The target is a helix-turn-helix protein from Hyphomicrobiales.

Target sequence: MVTARQIRAARAWLGWSQQDLADRSKVAKRTIAEFELGNRVPYDRTLRDLKEALEAAGIIFQFDGMSGTGISGPSEQLGRRLIEGTDGN

Starting nanobody, numbered sequentially along the chain: QVQLQESGGGLVQAGGSLRLSCAASERTFDDYSMGWFRQAPGREREFLAQISWSGRFTYYAESVKDRTTISRDNAKNTVYLEMNNLNADDTGIYFCAASSSYVPNQRKYVEYWGQGTQVTVSS

Here is the predicted structure of the unmutated complex.
């Protein structure tokens, strides 16, 4: 399960606002903001929507068992190509 | 543990179309990105298409993107591949693949493979 810390780090790597992630994931911006503040943990389905939108942009989420430990992202140049080449719904 | 079963292969005439299905076990389908690969005789397994767990994101190999569609029906635990305008280079074994990560075009992230279904394109 992705963590609030991982989501925030992934957005920062891509240079995305919370609104940018909301647009890509179809998760309401308020839901993202409340999660990143630690005020609310969304349903697992919502977390998967956030995770796959970030993965589609080139983010890899890292885990140690069930614990989220970090992210890796594309290089700036490669990340631009992956973002431009990703098909939406 | 994921079990994947492809169907819909067989003999197809050049210029024709194919539709492949891959049924997955219930406990894994909603958690996984799904993809299709193929392998021609004497060649390495080649990525074709990938779809995210929700179906919202799709990604296609450049060589086939203009004639290929991947889709999924989570209620039926099934992923589909449709490909039009077939030619002899499309002959090979087509494999369904499952991954917990949506990392496009990266075979090393595939966690489970189907057994494959043969597609043969005749001229």

All structures and effects on binding described here are computational predictions, not laboratory measurements.

## Variant 1

N105->G/K108->E is superior by the score to the starting design and becomes the reference, the best design so far, on which further swaps are made. Neither CDR3 position makes a stable target contact before or after, but binder Y109 now rests against target I60. The benefit may be indirect, through the shape of the loop, and cannot be assigned to either swap.

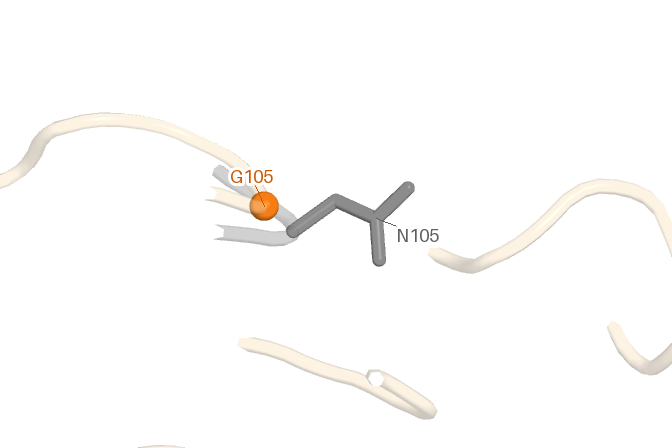
N105->G, with no target residue near enough to draw; close-ups show old side chains in gray, new ones in orange and target residues in blue. Dashes in these pictures mark polar contacts in a single prediction; the text counts only contacts that most of the models share.

## Variant 2

With S33->A/W53->Y/F57->Y, the design is far superior by the score. In CDR2, W53 lies against target R45, R48, D49 and E52. Y53 gives up R45, D49 and a hydrogen bond to the R48 backbone, but hydrogen-bonds to target K51 and E55. Binder Y57 keeps the phenylalanine's packing against target E52, A53 and A56 and adds a hydrogen bond to the backbone of target R24.

Elsewhere, the backbone of binder D30 gains a hydrogen bond to target R48, while binder R56 loses its salt bridge to target D49. CDR1 position 33 has no lasting contact in either form. Tyrosine plausibly suits this charged helix by combining a ring with a polar tip, although no swap is isolated. All three carry forward into the new reference.

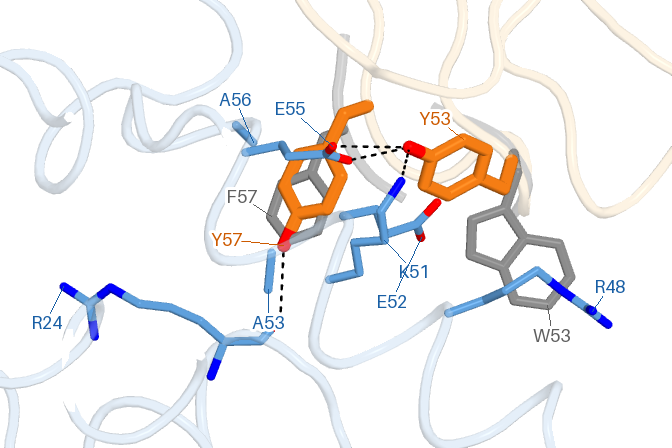
W53->Y/F57->Y with target R24, R48, K51, E52, A53, E55 and A56.

## Variant 3

The CDR3 pair S101->T/P104->G is inferior to the reference by the score. Position 101 only grazes target K51 and E55 with either side chain, and position 104 forms no persistent contact. Binder D30 loses its backbone hydrogen bond to target R48. Replacing proline with glycine may loosen the loop, but the local contacts do not explain the result.

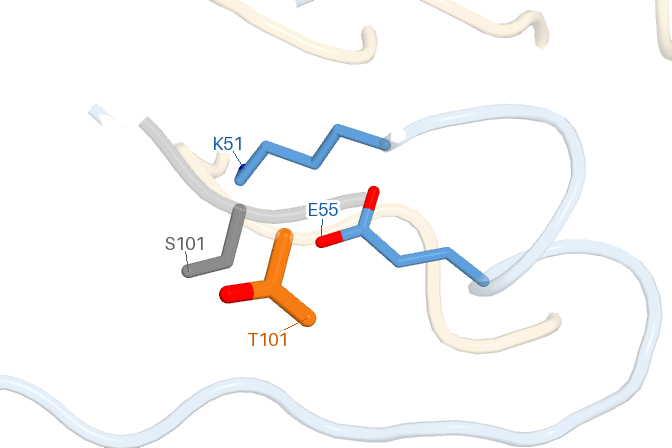
S101->T beside target K51 and E55.

## Variant 4

R56->T/Y102->N/Y109->F proves far inferior by the score. In the reference, CDR2 residue R56 hydrogen-bonds to the backbone of target S25 and leans on K26. In CDR3, Y102 covers target E55 and A56, and Y109 meets target I60. The variant cannot be placed reliably, so its contacts are unknown, though the shorter T56 and N102 may fall short of these surfaces.

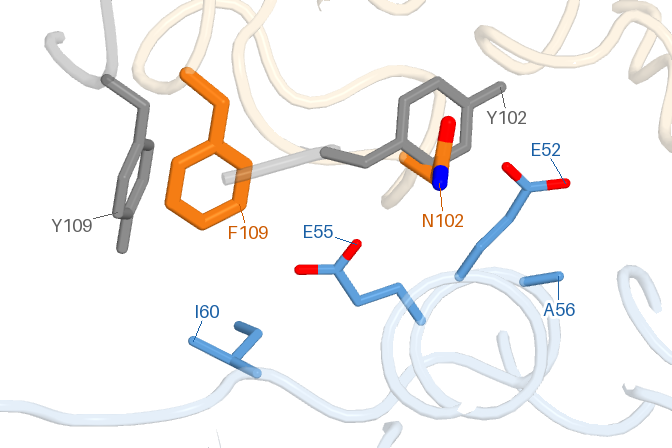
Y102->N/Y109->F with target E52, E55, A56 and I60.

## Variant 5

By the score, D30->S/Y57->A is inferior. Without the ring, binder position 57 loses its packing on the target helix and its hydrogen bond to target R24, merely brushing A56 and N89. In CDR1, S30 lacks the backbone bond to target R48, and binder Y53 also stops packing against target K51. The missing ring is a likely cost, but either swap may contribute.

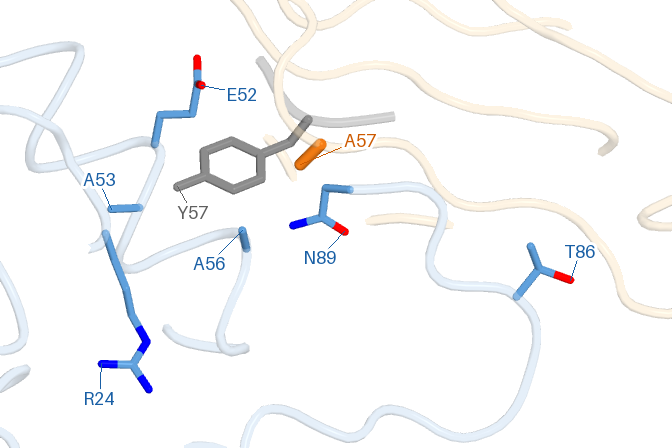
Y57->A with target R24, E52, A53, A56, T86 and N89.

## Variant 6

S54->R/Y102->F gives a design far inferior by the score. In CDR2, S54 hydrogen-bonds to target E52 through both side chain and backbone. R54 keeps only the backbone bond and forms a salt bridge with target D49, but sits near the positive charge of target R45. Binder F102 still covers target E55 and A56, without the backbone bond to E55. The binder shifts, and its Y53 no longer packs against target K51. The new salt bridge apparently cannot offset these changes.

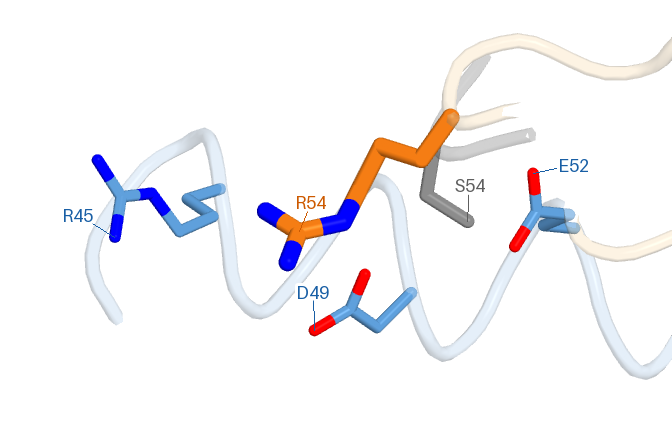
S54->R near target R45, D49 and E52.

## Variant 7

The triple swap D30->Y/D31->S/Y53->L is far inferior by the score. It removes the CDR1 carboxylate at D31 that pairs with target R48, and leucine cannot reproduce the hydrogen bonds from binder Y53 to target K51 and E55. These losses may explain why no dependable binding mode emerges.

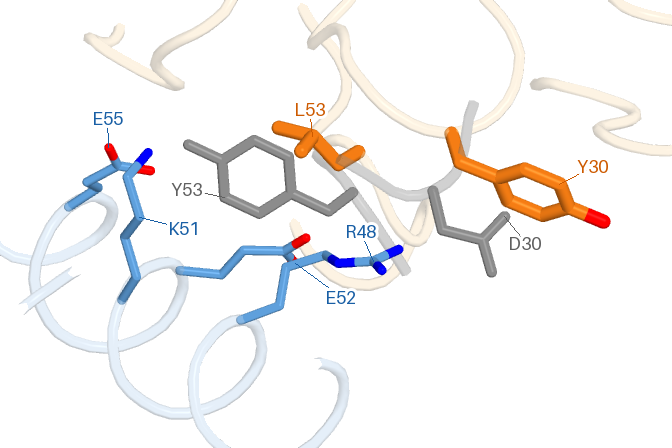
D30->Y/Y53->L with target R48, K51, E52 and E55.

## Variant 8

S52->N/Y57->I, both in CDR2, is far inferior by the score, and its placement is uncertain. In the reference, the small binder S52 fits against target E52 and hydrogen-bonds to it. Asparagine may crowd that site, while isoleucine has neither the flat ring of binder Y57 nor a hydroxyl to offer target R24.

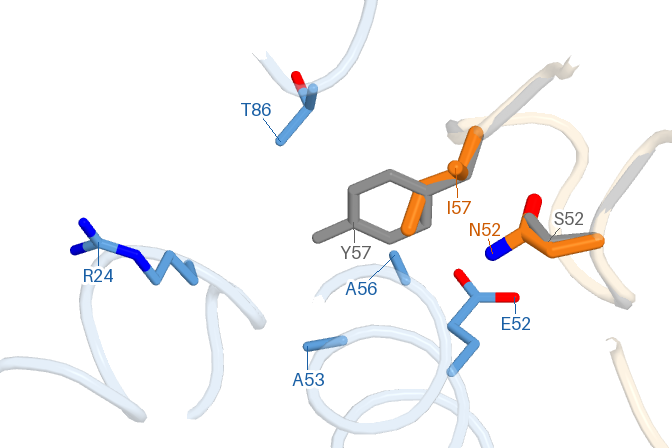
S52->N/Y57->I laid onto the reference pose, with target R24, E52, A53, A56 and T86.

## Variant 9

Introducing S52->T/Y102->T leaves the design far inferior by the score. Threonine retains a hydroxyl at binder position 52 but adds a methyl group near target E52. At binder position 102, it offers much less surface to target E55 and A56. Either could matter, but the modelled complex is too uncertain to tell.

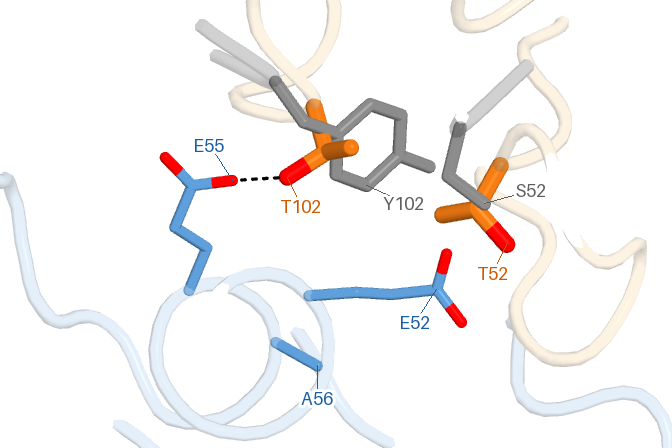
S52->T/Y102->T with target E52, E55 and A56.

## Variant 10

Y53->F/S54->T/Y57->Q is far inferior by the score and yields no trustworthy arrangement. Within CDR2, it removes the hydroxyl that Y53 presents to target K51 and E55, adds a branch beside target E52 and takes away the ring lying over target A53 and A56. The first two swaps are chemically modest, but their effects cannot be separated from the third.

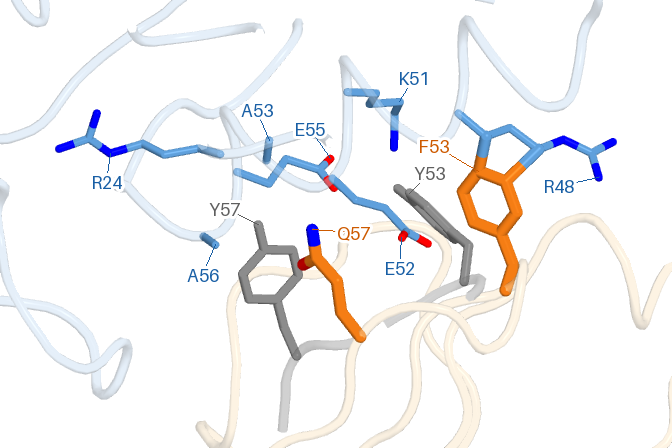
Y53->F/Y57->Q with target R24, R48, K51, E52, A53, E55 and A56.

## Variant 11

D31->E/T58->S is about level with the reference by the score and is not carried forward. Binder E31 rests against target R48 without the salt bridge that D31 makes, while binder D30 gains one to the same arginine. The neighbouring acid may therefore compensate. In CDR2, S58 loses only a marginal contact with target T86.

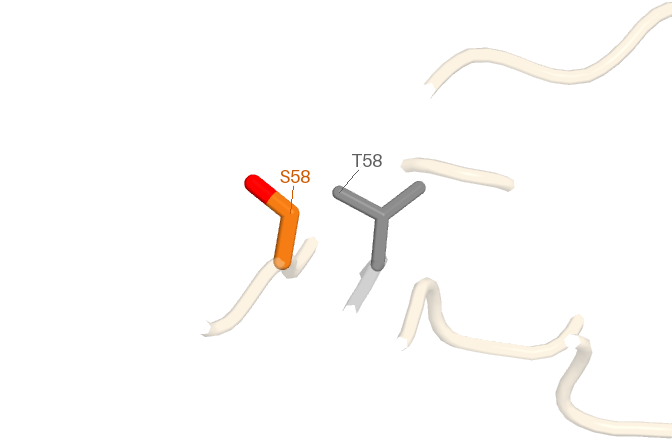
T58->S, with no target residue close enough to be drawn.

## Variant 12

For Y53->E/Y57->I/Y102->F, the result is far inferior by the score, with no reliable geometry. Both CDR2 rings that lie along the target helix are gone, and CDR3 position 102 loses its hydroxyl. Binder E53 would also bring a negative charge near target E52 and E55, where repulsion is plausible.

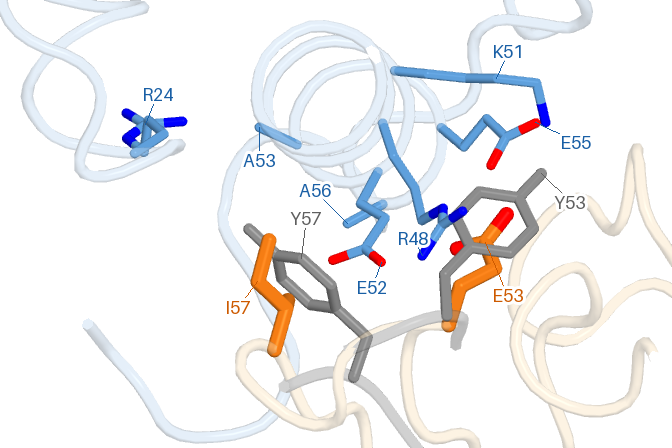
Y53->E/Y57->I with target R24, R48, K51, E52, A53, E55 and A56.

## Variant 13

D31->E/Y53->H/Y102->W comes out far inferior by the score, and its contacts cannot be assigned. The CDR1 acid facing target R48 grows longer, histidine may not reach target K51 and E55 as tyrosine does, and tryptophan may be too bulky for the CDR3 site over target E55 and A56.

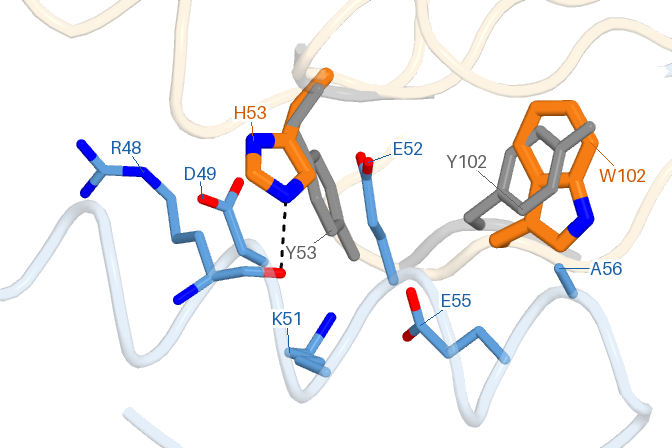
Y53->H/Y102->W with target R48, D49, K51, E52, E55 and A56.

## Variant 14

By the score, D30->N/Y53->D/S54->H is far inferior. No convincing complex is predicted. The binder loses an acid near target R48, trades the Y53 ring for a short acid near target E52 and E55, and replaces the S54 hydroxyl that bonds to target E52. Lost packing, repulsion and crowding are all possible causes.

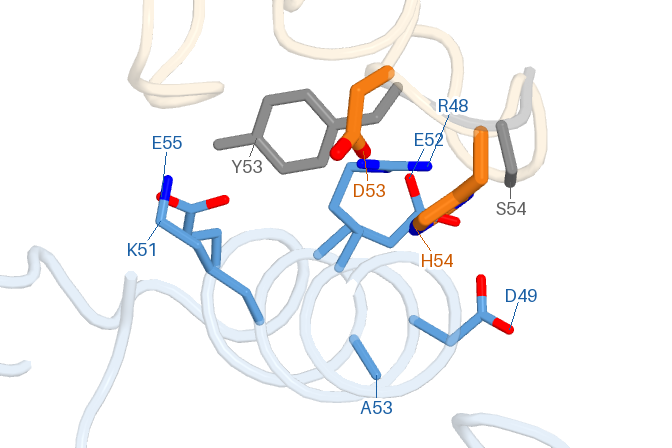
Y53->D/S54->H laid onto the reference pose, with target R48, D49, K51, E52, A53 and E55.

## Variant 15

The combination D31->P/Y57->L/S101->F is far inferior by the score and has no well-defined placement. Proline cannot keep the CDR1 salt bridge with target R48, and leucine cannot supply the CDR2 hydrogen bond to target R24. In CDR3, phenylalanine adds bulk where serine only skims target K51 and E55.

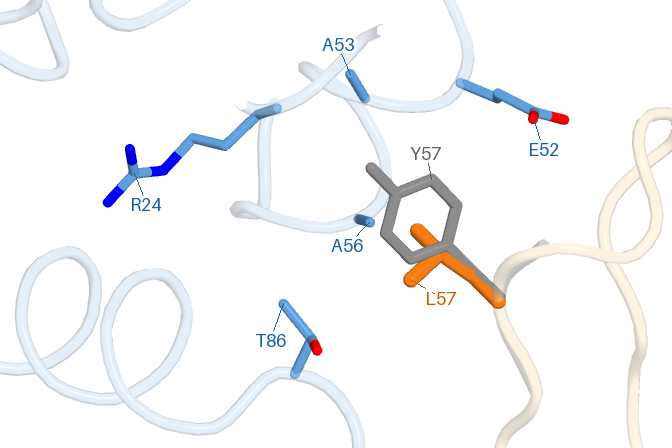
Y57->L laid onto the reference pose, with target R24, E52, A53, A56 and T86.

## Variant 16

With Y53->R/S54->G/T58->N in CDR2, the design is far inferior by the score. Its position on the target is unresolved. Arginine could pair with the helix's acids but would also approach target R48 and K51, and glycine removes a hydroxyl bonded to target E52. Binder T58 has little contact to lose.

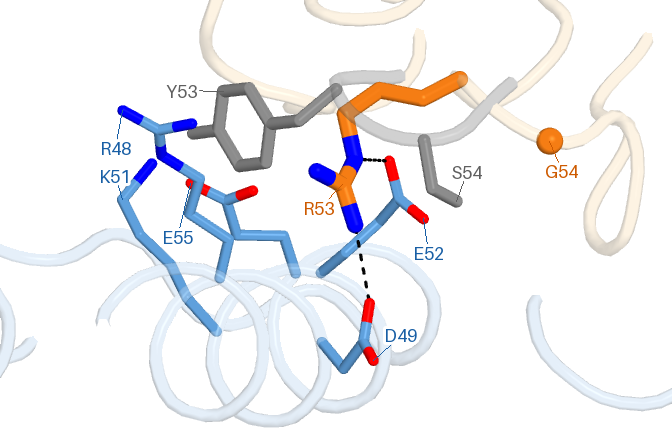
Y53->R/S54->G with target R48, D49, K51, E52 and E55.

## Variant 17

D30->Y/S52->M/S54->R is far inferior by the score, again without a dependable complex. Both CDR2 serines that hydrogen-bond to target E52 give way to long side chains, which probably disrupts the close fit around that glutamate. The added CDR1 ring near target R48 may also contribute.

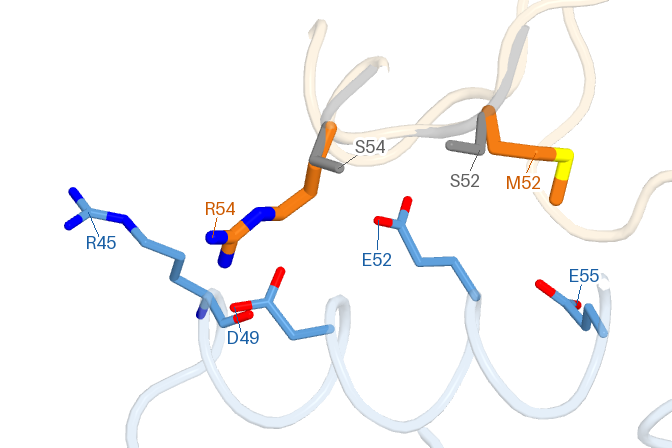
S52->M/S54->R laid onto the reference pose, with target R45, D49, E52 and E55.

## Variant 18

D31->E/Y53->H is inferior by the score. Binder H53 stays against target R48 and E52 and hydrogen-bonds to D49 and E52, but loses the tyrosine's contacts with K51 and E55. Binder E31 touches target R48 without a salt bridge, and binder D30 loses its backbone bond to that arginine.

Since D31->E is tolerated in variant 11, histidine is the likelier cause. Variant 13 differs from this design only by Y102->W and falls further, which points to a cost for tryptophan in this background.

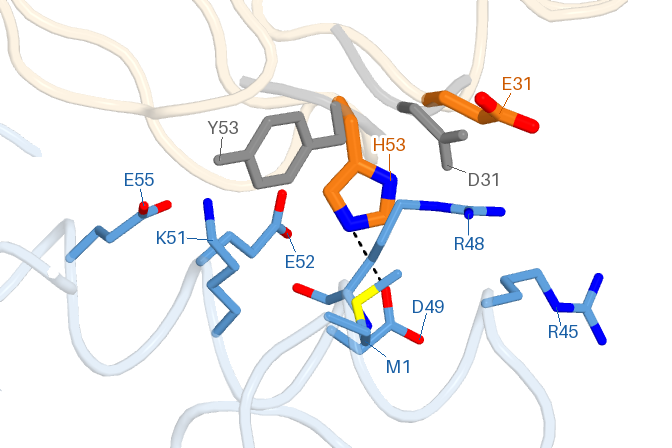
D31->E/Y53->H with target M1, R45, R48, D49, K51, E52 and E55.

## Final design and target preferences

The best design is variant 2, which carries S33->A/W53->Y/F57->Y/N105->G/K108->E. It is far superior to the start by the score, and its interface is predicted with confidence.

Final sequence: QVQLQESGGGLVQAGGSLRLSCAASERTFDDYAMGWFRQAPGREREFLAQISYSGRYTYYAESVKDRTTISRDNAKNTVYLEMNNLNADDTGIYFCAASSSYVPGQREYVEYWGQGTQVTVSS

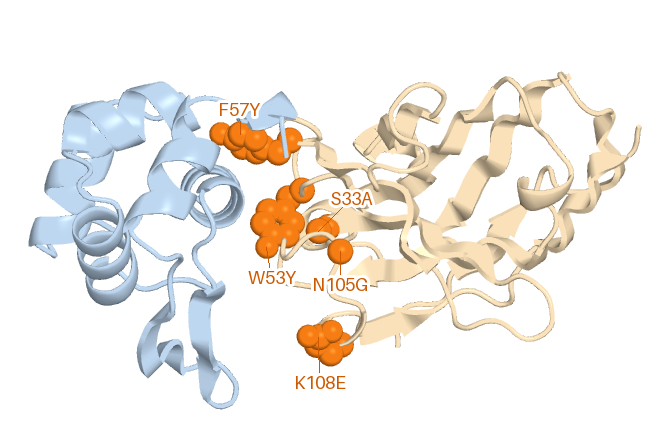
The final complex, with the target in pale blue, the binder in pale orange and side chains that differ from the start as orange spheres.

The predictions favor a binder that covers the target helix from R48 to A56 with aromatic rings and hydrogen bonds, chiefly from CDR2. Small hydroxyl side chains at binder S52 and S54 hold target E52. Tyrosine is preferred at binder position 53, where it reaches target K51 and E55, and at 57, where it lies over target E52, A53 and A56 and bonds to the R24 backbone.

Around this core, the favored design keeps a CDR1 acid next to target R48 and the long binder R56 against target S25 and K26. In CDR3, the backbones of S100 and Y102 bond to target K51 and E55 respectively, Y102 also covers target E55 and A56, and V103 and Y109 supply hydrophobic contact with target I60.

The predictions disfavor designs that enlarge the CDR2 serines, replace the tyrosines at binder positions 53, 57 or 102, or put a charge at 53 or 54, where the target presents acids and bases side by side. Because every variant combines swaps, these preferences are firmer as a pattern than for any single position.